Designing a minibinder against a DUF3368 domain

The surface our binder covers is a largely hydrophobic patch of helices and loops, with charged side chains scattered around it. It belongs to the target, a DUF3368 domain-containing protein from Bacteroidota.

The target sequence is: MIIVSDTSVITNLYQIGQLDILEELFSEIVIPQGVYEELEKLPEQKMQIDAINWITIRKIKDEARYFQLRKTLDRGESESIVLAIELRADALLIDEKKGRKIARESGVEVPGLLGVLWKQKLKA

We start from this 89-residue minibinder: QNLIFNMDEEEILRLLRFARRLLRELVRRRRRRRRRGEEGREGAAREDRRLRIFIAELLIQVVDAFRDLQERRRRRRRRRRRRRRRRRQ

Backbone model:
């Protein structure tokens, strides 16, 4: 199972102490080089991410698609979508609405379609 | 899609706990399949993938809800500081 992640998903899960759930769910995830470079900018986060052995860093090859996406999306989002397409990823973890919409339009599986029903279960 | 709007910290933690319960069930289902020798069945693999994707969706909503909560808290702190400065003038 191939899972690609964007920066904000990793950063926010790290901030709430829940990053290890990704290992338990997927065993490993893949991030593009640009996402890794964004994560490096925060020293405490850099130390934690560098210690993780279940995150693999990959470079994208399709620069033309990347530059097209960059007209609307930031670097991390654009590289994450391109990488998900190149790897035929089973899902892309991306939490920004515009990025999610564009990824789905590109044929990428993006979680977020099935969450409504859990609210009814929580009320019981 | 406004499921996460105005969730408090307790509600966010309940959603996270629900996601973790489903994760434990995923692990139990995989262990049961291994004991029964049902590993590699196409139907079982498809169901496992669907559950893992659903749990990932819940985690994205936890992330969104937590970010929304933090932004609301920052707005309240800014308003309180401005009200305190005006009273001291």
């Amino acid at each position: 199972m191939i899972i690609v992640s964007d920066t904000s998903v990793i950063t926010n899960l790290y901030q709430i102490g829940q990053l290890d759930i990704l290992e338990e769910l997927f065993s490993e995830i893949v991030i593009p080089q640009g996402v890794y470079e964004e994560l490096e900018k925060l020293p405490e986060q850099k130390m934690q991410i560098d210690a993780i052995n279940w995150i693999t860093i990959r470079k994208i090859k399709d620069e033309a698609r990347y530059f097209q996406l960059r007209k609307t999306l930031d670097r991390g989002e654009s590289e994450s979508i391109v990488l998900a397409i190149e790897l035929r990823a089973d899902a892309l973890l991306i939490d920004e609405k515009k990025g999610r919409k564009i990824a789905r339009e590109s044929g990428v599986e993006v979680p977020g379609l099935l969450g409504v029903l859990w609210k009814q279960k929580l009320k019981a | 899609q406004n499921l996460i709007f105005n969730m408090d910290e307790e509600e966010i933690l309940r959603l996270l706990r629900f996601a973790r319960r489903l994760l434990r069930e995923l692990v139990r289902r995989r262990r049961r399949r291994r004991r029964r020798g049902e590993e590699g069945r196409e139907g079982a693999a498809r169901e496992d993938r669907r559950l893992r994707i659903f749990i990932a969706e819940l985690l994205i909503q936890v992330v969104d809800a937590f970010r929304d909560l933090q932004e609301r808290r920052r707005r309240r702190r800014r308003r309180r500081r401005r009200r305190r400065r005006r009273r001291r003038q």

Nothing here is measured at the bench: the structures are predicted, and a computed assessment of the interface decides every outcome.

In the starting model, the binder's first helix reaches the target's Q18 to L25 stretch, along with W118 and L122. Its second helix runs from the target's M1 and F26, past the P111 to L114 loop, to N12 and D95. Mutations always refer to the binder, and each variant is made from and compared with the best design so far, the incumbent.

We begin with I55L, which is predicted to be very harmful. The binder's I55, in the second helix, rests against the target's L25, and with leucine there the complex can no longer be modelled reliably. The two residues are equally large and similarly greasy, so the shape of the side chain may be what matters.

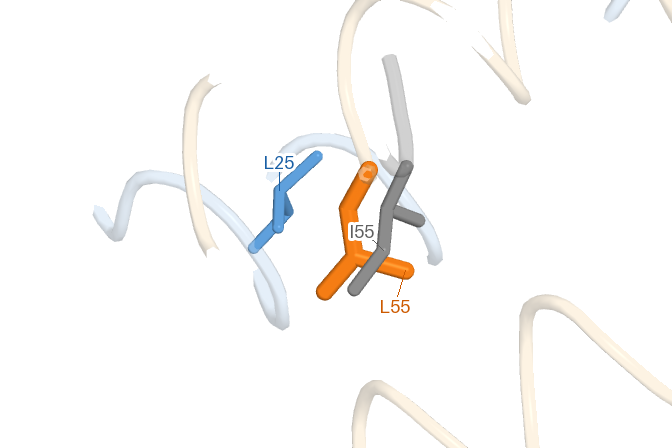
I55L beside the target's L25, with the old side chain in gray, the new one in orange and target residues in blue. Dashes in these pictures mark polar contacts in a single prediction; the text goes by what most predictions agree on, which may be fewer bonds.

L15M, in the first helix, is predicted to be harmless, with no real gain. Leucine lies against the target's W118 and L122, while methionine keeps only W118. A flexible hydrophobic chain seems an adequate substitute, and we stay with the starting design.

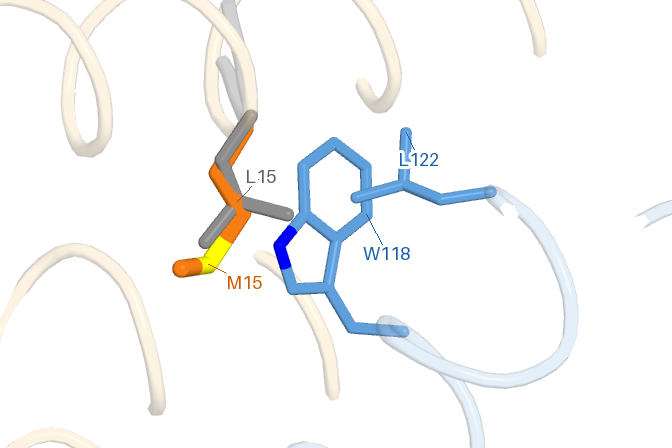
L15M with the target's W118 and L122.

I55G gives a far poorer predicted binder. Glycine has no side chain to offer the target's L25 and tends to destabilize helices, and no trustworthy pose emerges. Together with the leucine result, this suggests the site needs both isoleucine's bulk and its branching.

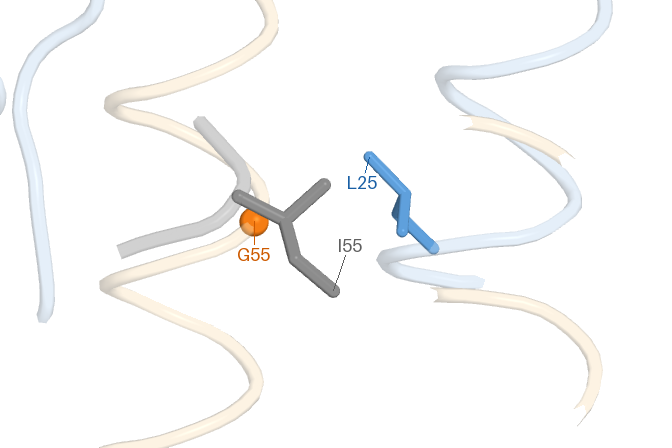
I55G next to the target's L25.

The combination L15I/R52Y/A56V is predicted to be strongly harmful. In the incumbent, the binder's L15 meets the target's W118 and L122, R52 grazes the target's M1, L25 and F26, and A56 sits against that same F26. The variant has no dependable pose. Crowding near the target's F26 is plausible, but we cannot assign blame.

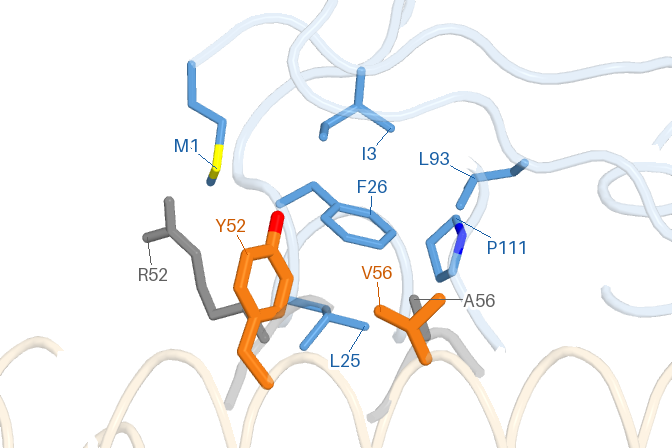
A56V and R52Y near the target's M1, L25 and F26.

Next, L3F/L23Y/Q61A is a poorer predicted binder. It puts aromatic rings where binder leucines touch the target's G115 and V116, and its E24 and L25. It also removes the glutamine that hydrogen bonds to the target's W118. The placement becomes uncertain, and any of these changes could be responsible.

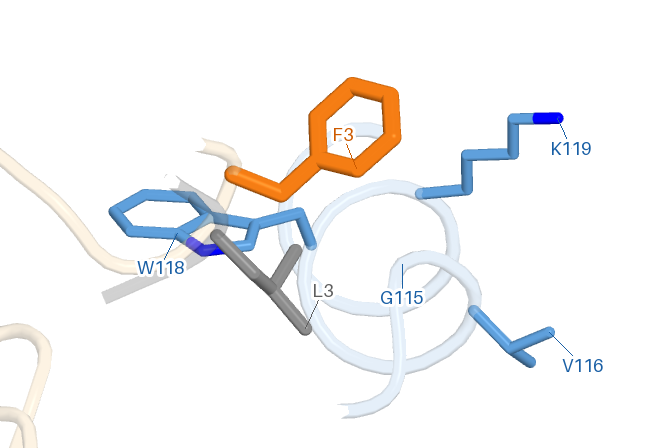
L3F near the target's G115, V116, W118 and K119.

R14L/E57D/V62I is predicted to be harmless, leaving us about where we were. The shorter aspartate at binder position 57 keeps its contacts with the target's P111, G112 and L114, and adds hydrogen bonds to the backbone of G112 through L114. Position 14 loses a marginal contact with the target's L122, and position 62 still only brushes the target's I16. The new bonds bring no net benefit in this combination, so nothing carries forward.

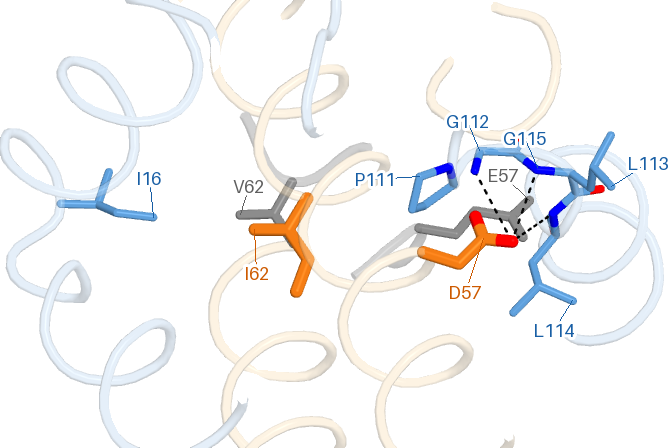
E57D and V62I with the target's I16 and the stretch from P111 to G115.

With L15F, we get a poorer predicted binder. Leucine's contacts with the target's W118 and L122 give way to an unresolved binding mode. Since methionine is tolerated, a rigid ring may be too awkward for this spot.

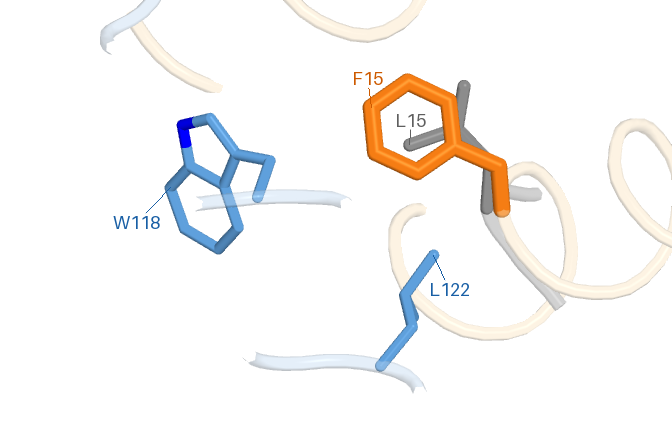
L15F beside the target's W118 and L122.

F18W/R52N/E57D is predicted to be harmful. The binder's F18 originally lies against the target's W118, K121 and L122, and tryptophan enlarges it, while positions 52 and 57 get shorter. The resulting pose is too doubtful to read. E57D has already appeared in a tolerated variant, which points tentatively to the other mutations.

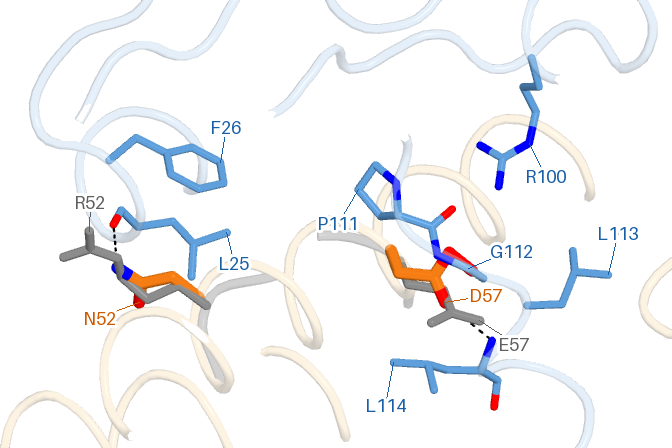
E57D and R52N with the target's L25, F26 and P111 to L114 loop.

R52K yields a much better predicted binder. Where arginine only skims the target's M1, L25 and F26, lysine settles against L25 and hydrogen bonds to its backbone. The charge is unchanged, so the slimmer tip probably fits where arginine's broad one does not. Elsewhere, the binder's R20 gains a salt bridge to the target's E24, and the binder's F54 and V63 reach the target's W118 and V9, respectively. This variant becomes the incumbent.

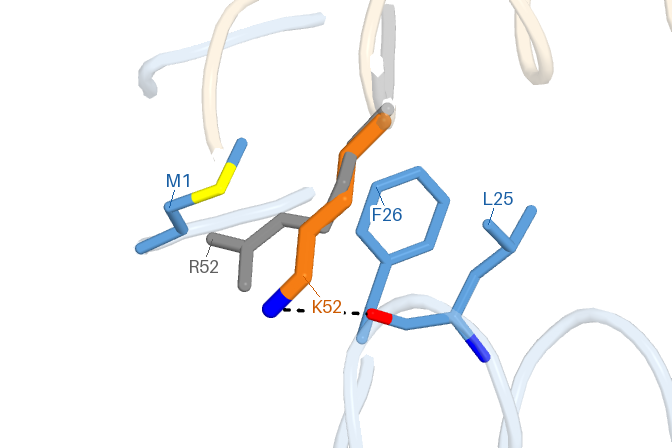
R52K with the target's M1, L25 and F26.

Q1M/R20F/I53F is predicted to do great harm. In the incumbent, the binder's R20 hydrogen bonds to the target's Q18 and pairs with its D20 and E24, which phenylalanine cannot do. The binder's I53 touches the target's M1, and the backbone of binder Q1 bonds to the target's K97. With no credible pose for the variant, losing the arginine is a reasonable but untested explanation.

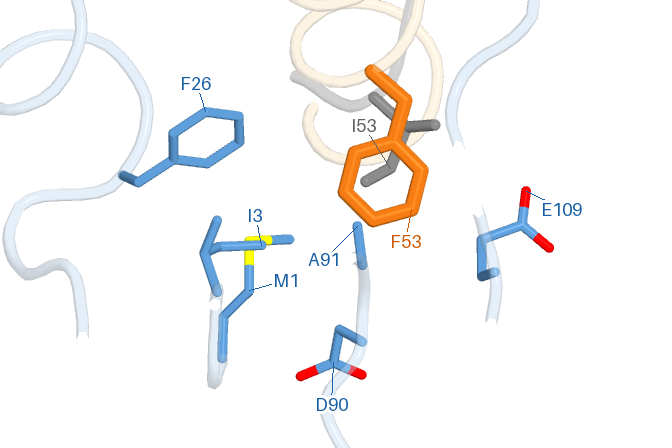
I53F near the target's M1, F26, D90 and E109.

R49D makes a far poorer predicted binder. This second-helix position still touches the target's M1, but its salt bridge to the target's D90 is gone, and placing one acid near another probably adds repulsion. Distant contacts shift too, including the loss of the binder's R20 bridge to the target's E24.

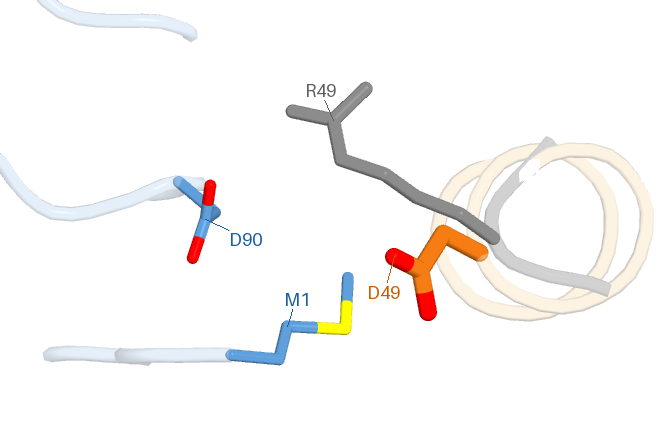
R49D with the target's M1 and D90.

For L16K/F18L/Q61E, the predicted harm is large. The new lysine keeps contact with the target's Q18 and adds a hydrogen bond to the backbone of the target's I16. But binder position 18 lets go of the target's W118 and L122, and position 61, previously against the target's G115, makes only glancing contacts. Lost hydrophobic cover may outweigh the new bond.

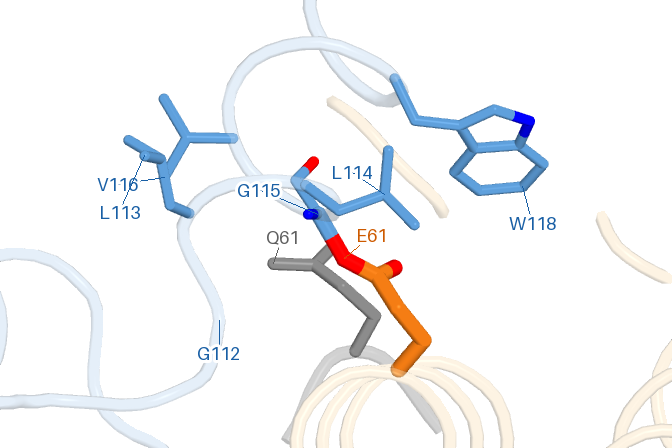
Q61E near the target's G112, G115 and W118.

F18L/L23H/F66Y is a much poorer predicted binder. Leucine at position 18 again loses the target's W118 and scarcely reaches L122. Histidine preserves contact with the target's E24 and L25, while tyrosine keeps the target's I16 but loses N12 and Q15. The binder's R20 and R49 also lose their bridges to the target's E24 and D90. F18L recurs in these setbacks, though it is never tested alone.

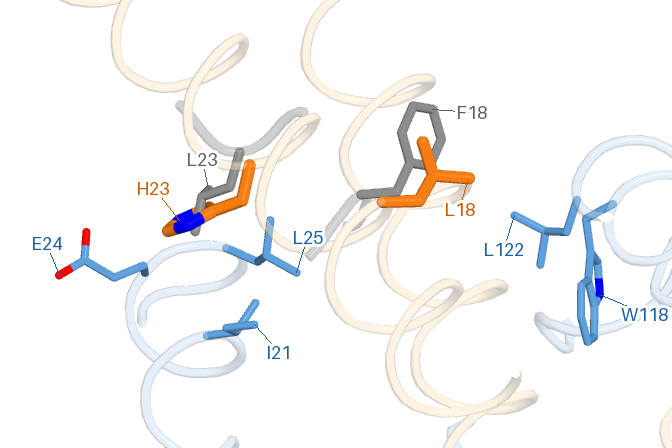
L23H and F18L with the target's E24, L25, W118 and L122.

R67E is predicted to be harmless, and the incumbent stays. A salt bridge from the second helix to the target's D95 turns into a close approach of like charges, so the contacts do not explain the tolerance. Evidently a salt bridge in a model need not be an important one.

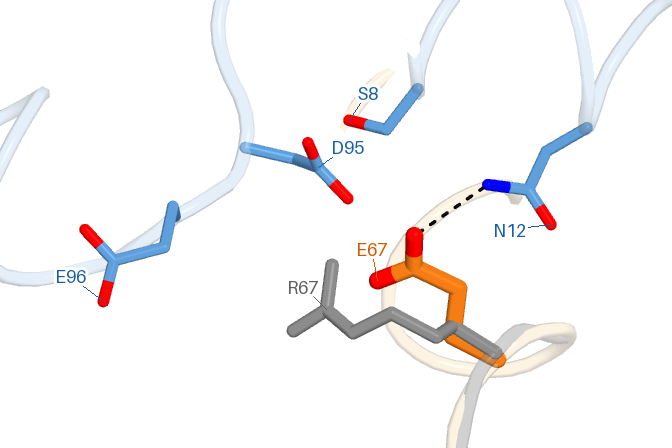
R67E near the target's N12, D95 and E96.

K52F is predicted to be severely harmful. Phenylalanine cannot make lysine's hydrogen bond to the backbone of the target's L25, and the binder no longer docks convincingly. This fits a preference for a slender chain with a hydrogen-bonding tip, long enough to reach.

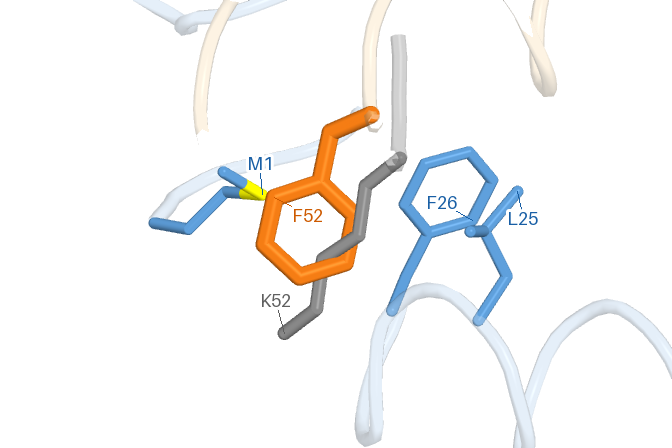
K52F with the target's M1, L25 and F26.

V27L/E57S/F66Y is predicted to be helpful. Glutamate at binder position 57 touches only the target's P111 in the incumbent, whereas serine also reaches L114 and hydrogen bonds to the backbone of G112. Tyrosine keeps phenylalanine's contacts with the target's N12, Q15 and I16, and the new leucine just reaches the target's E24. The binder's Q61 gains the target's L114, while its F54 and L58 leave the target's W118. Serine may suit this loop, but aspartate's backbone bonds came with no gain, and no mutation here is isolated. All three carry forward in the new incumbent.

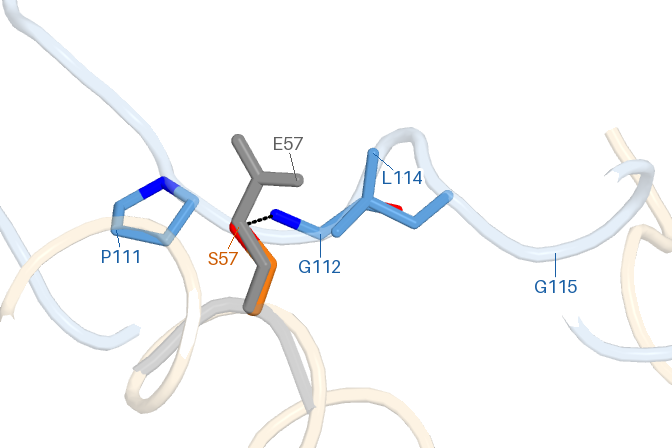
E57S with the target's P111, G112, L114 and G115.

L16K/R32E/I53F produces a poorer predicted binder. Lysine again bonds to the backbone of the target's I16, and position 32 stays clear of the interface. Phenylalanine trades the target's M1 for its I3, F26, D90, A91 and E109. Meanwhile the binder's R20 loses its bonds to the target's Q18 and E24, though it finds the backbone of G17. The added contacts may come at the cost of a less favorable seating.

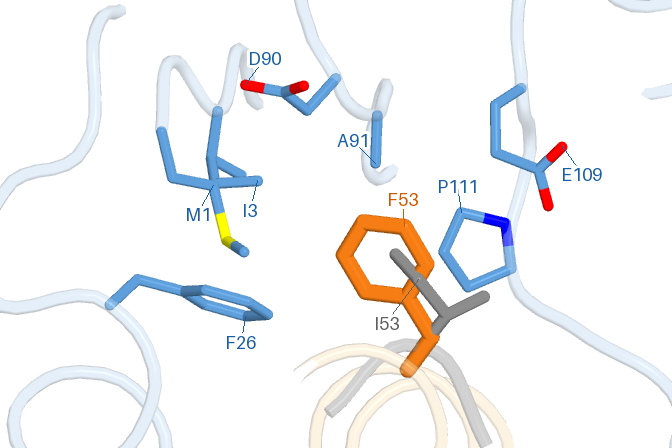
I53F among the target's M1, I3, F26, D90, A91 and E109.

L16K/Q61E/A65V is predicted to be highly harmful. In the incumbent, the binder's L16 touches the target's Q18, Q61 touches the target's L114, and A65 has no stable partner. The variant cannot be placed with confidence. New charges at these contacts may be costly, but the effects cannot be separated.

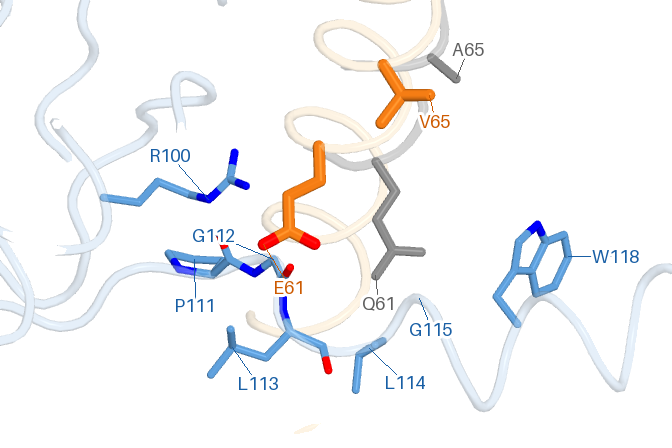
Q61E and A65V laid onto the earlier design's pose, near the target's R100, L114 and W118.

The best design overall is therefore V27L/R52K/E57S/F66Y, a far better predicted binder than the start, with a confidently modelled interface.

Its sequence is: QNLIFNMDEEEILRLLRFARRLLRELLRRRRRRRRRGEEGREGAAREDRRLKIFIASLLIQVVDAYRDLQERRRRRRRRRRRRRRRRRQ

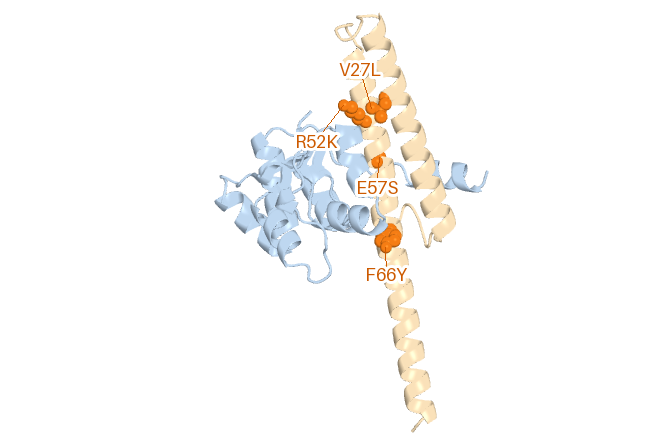
The final complex, with the target in pale blue, the binder in pale orange and the side chains that differ from the start as orange spheres.

So what does this target want? The predictions most clearly favor lysine at binder position 52 and isoleucine at 55, both against the target's L25, and arginine at 49, opposite the target's D90. At binder position 15, beside the target's W118, they accept leucine or methionine.

On the weaker evidence of combined mutations, they favor arginine at binder position 20 facing the target's D20 and E24, leucine at 16, phenylalanine at 18, isoleucine at 53 and glutamine at 61. Serine at 57, against the target's P111 to L114 loop, is favored in company with leucine at 27 and tyrosine at 66. The charge at 67 seems to matter little.

The predictions argue against phenylalanine at binder positions 15 and 52, an acid at 49, and leucine or glycine at 55. Above all, they favor a precise fit around the target's L25, where even a conservative substitution can change the modelled outcome greatly.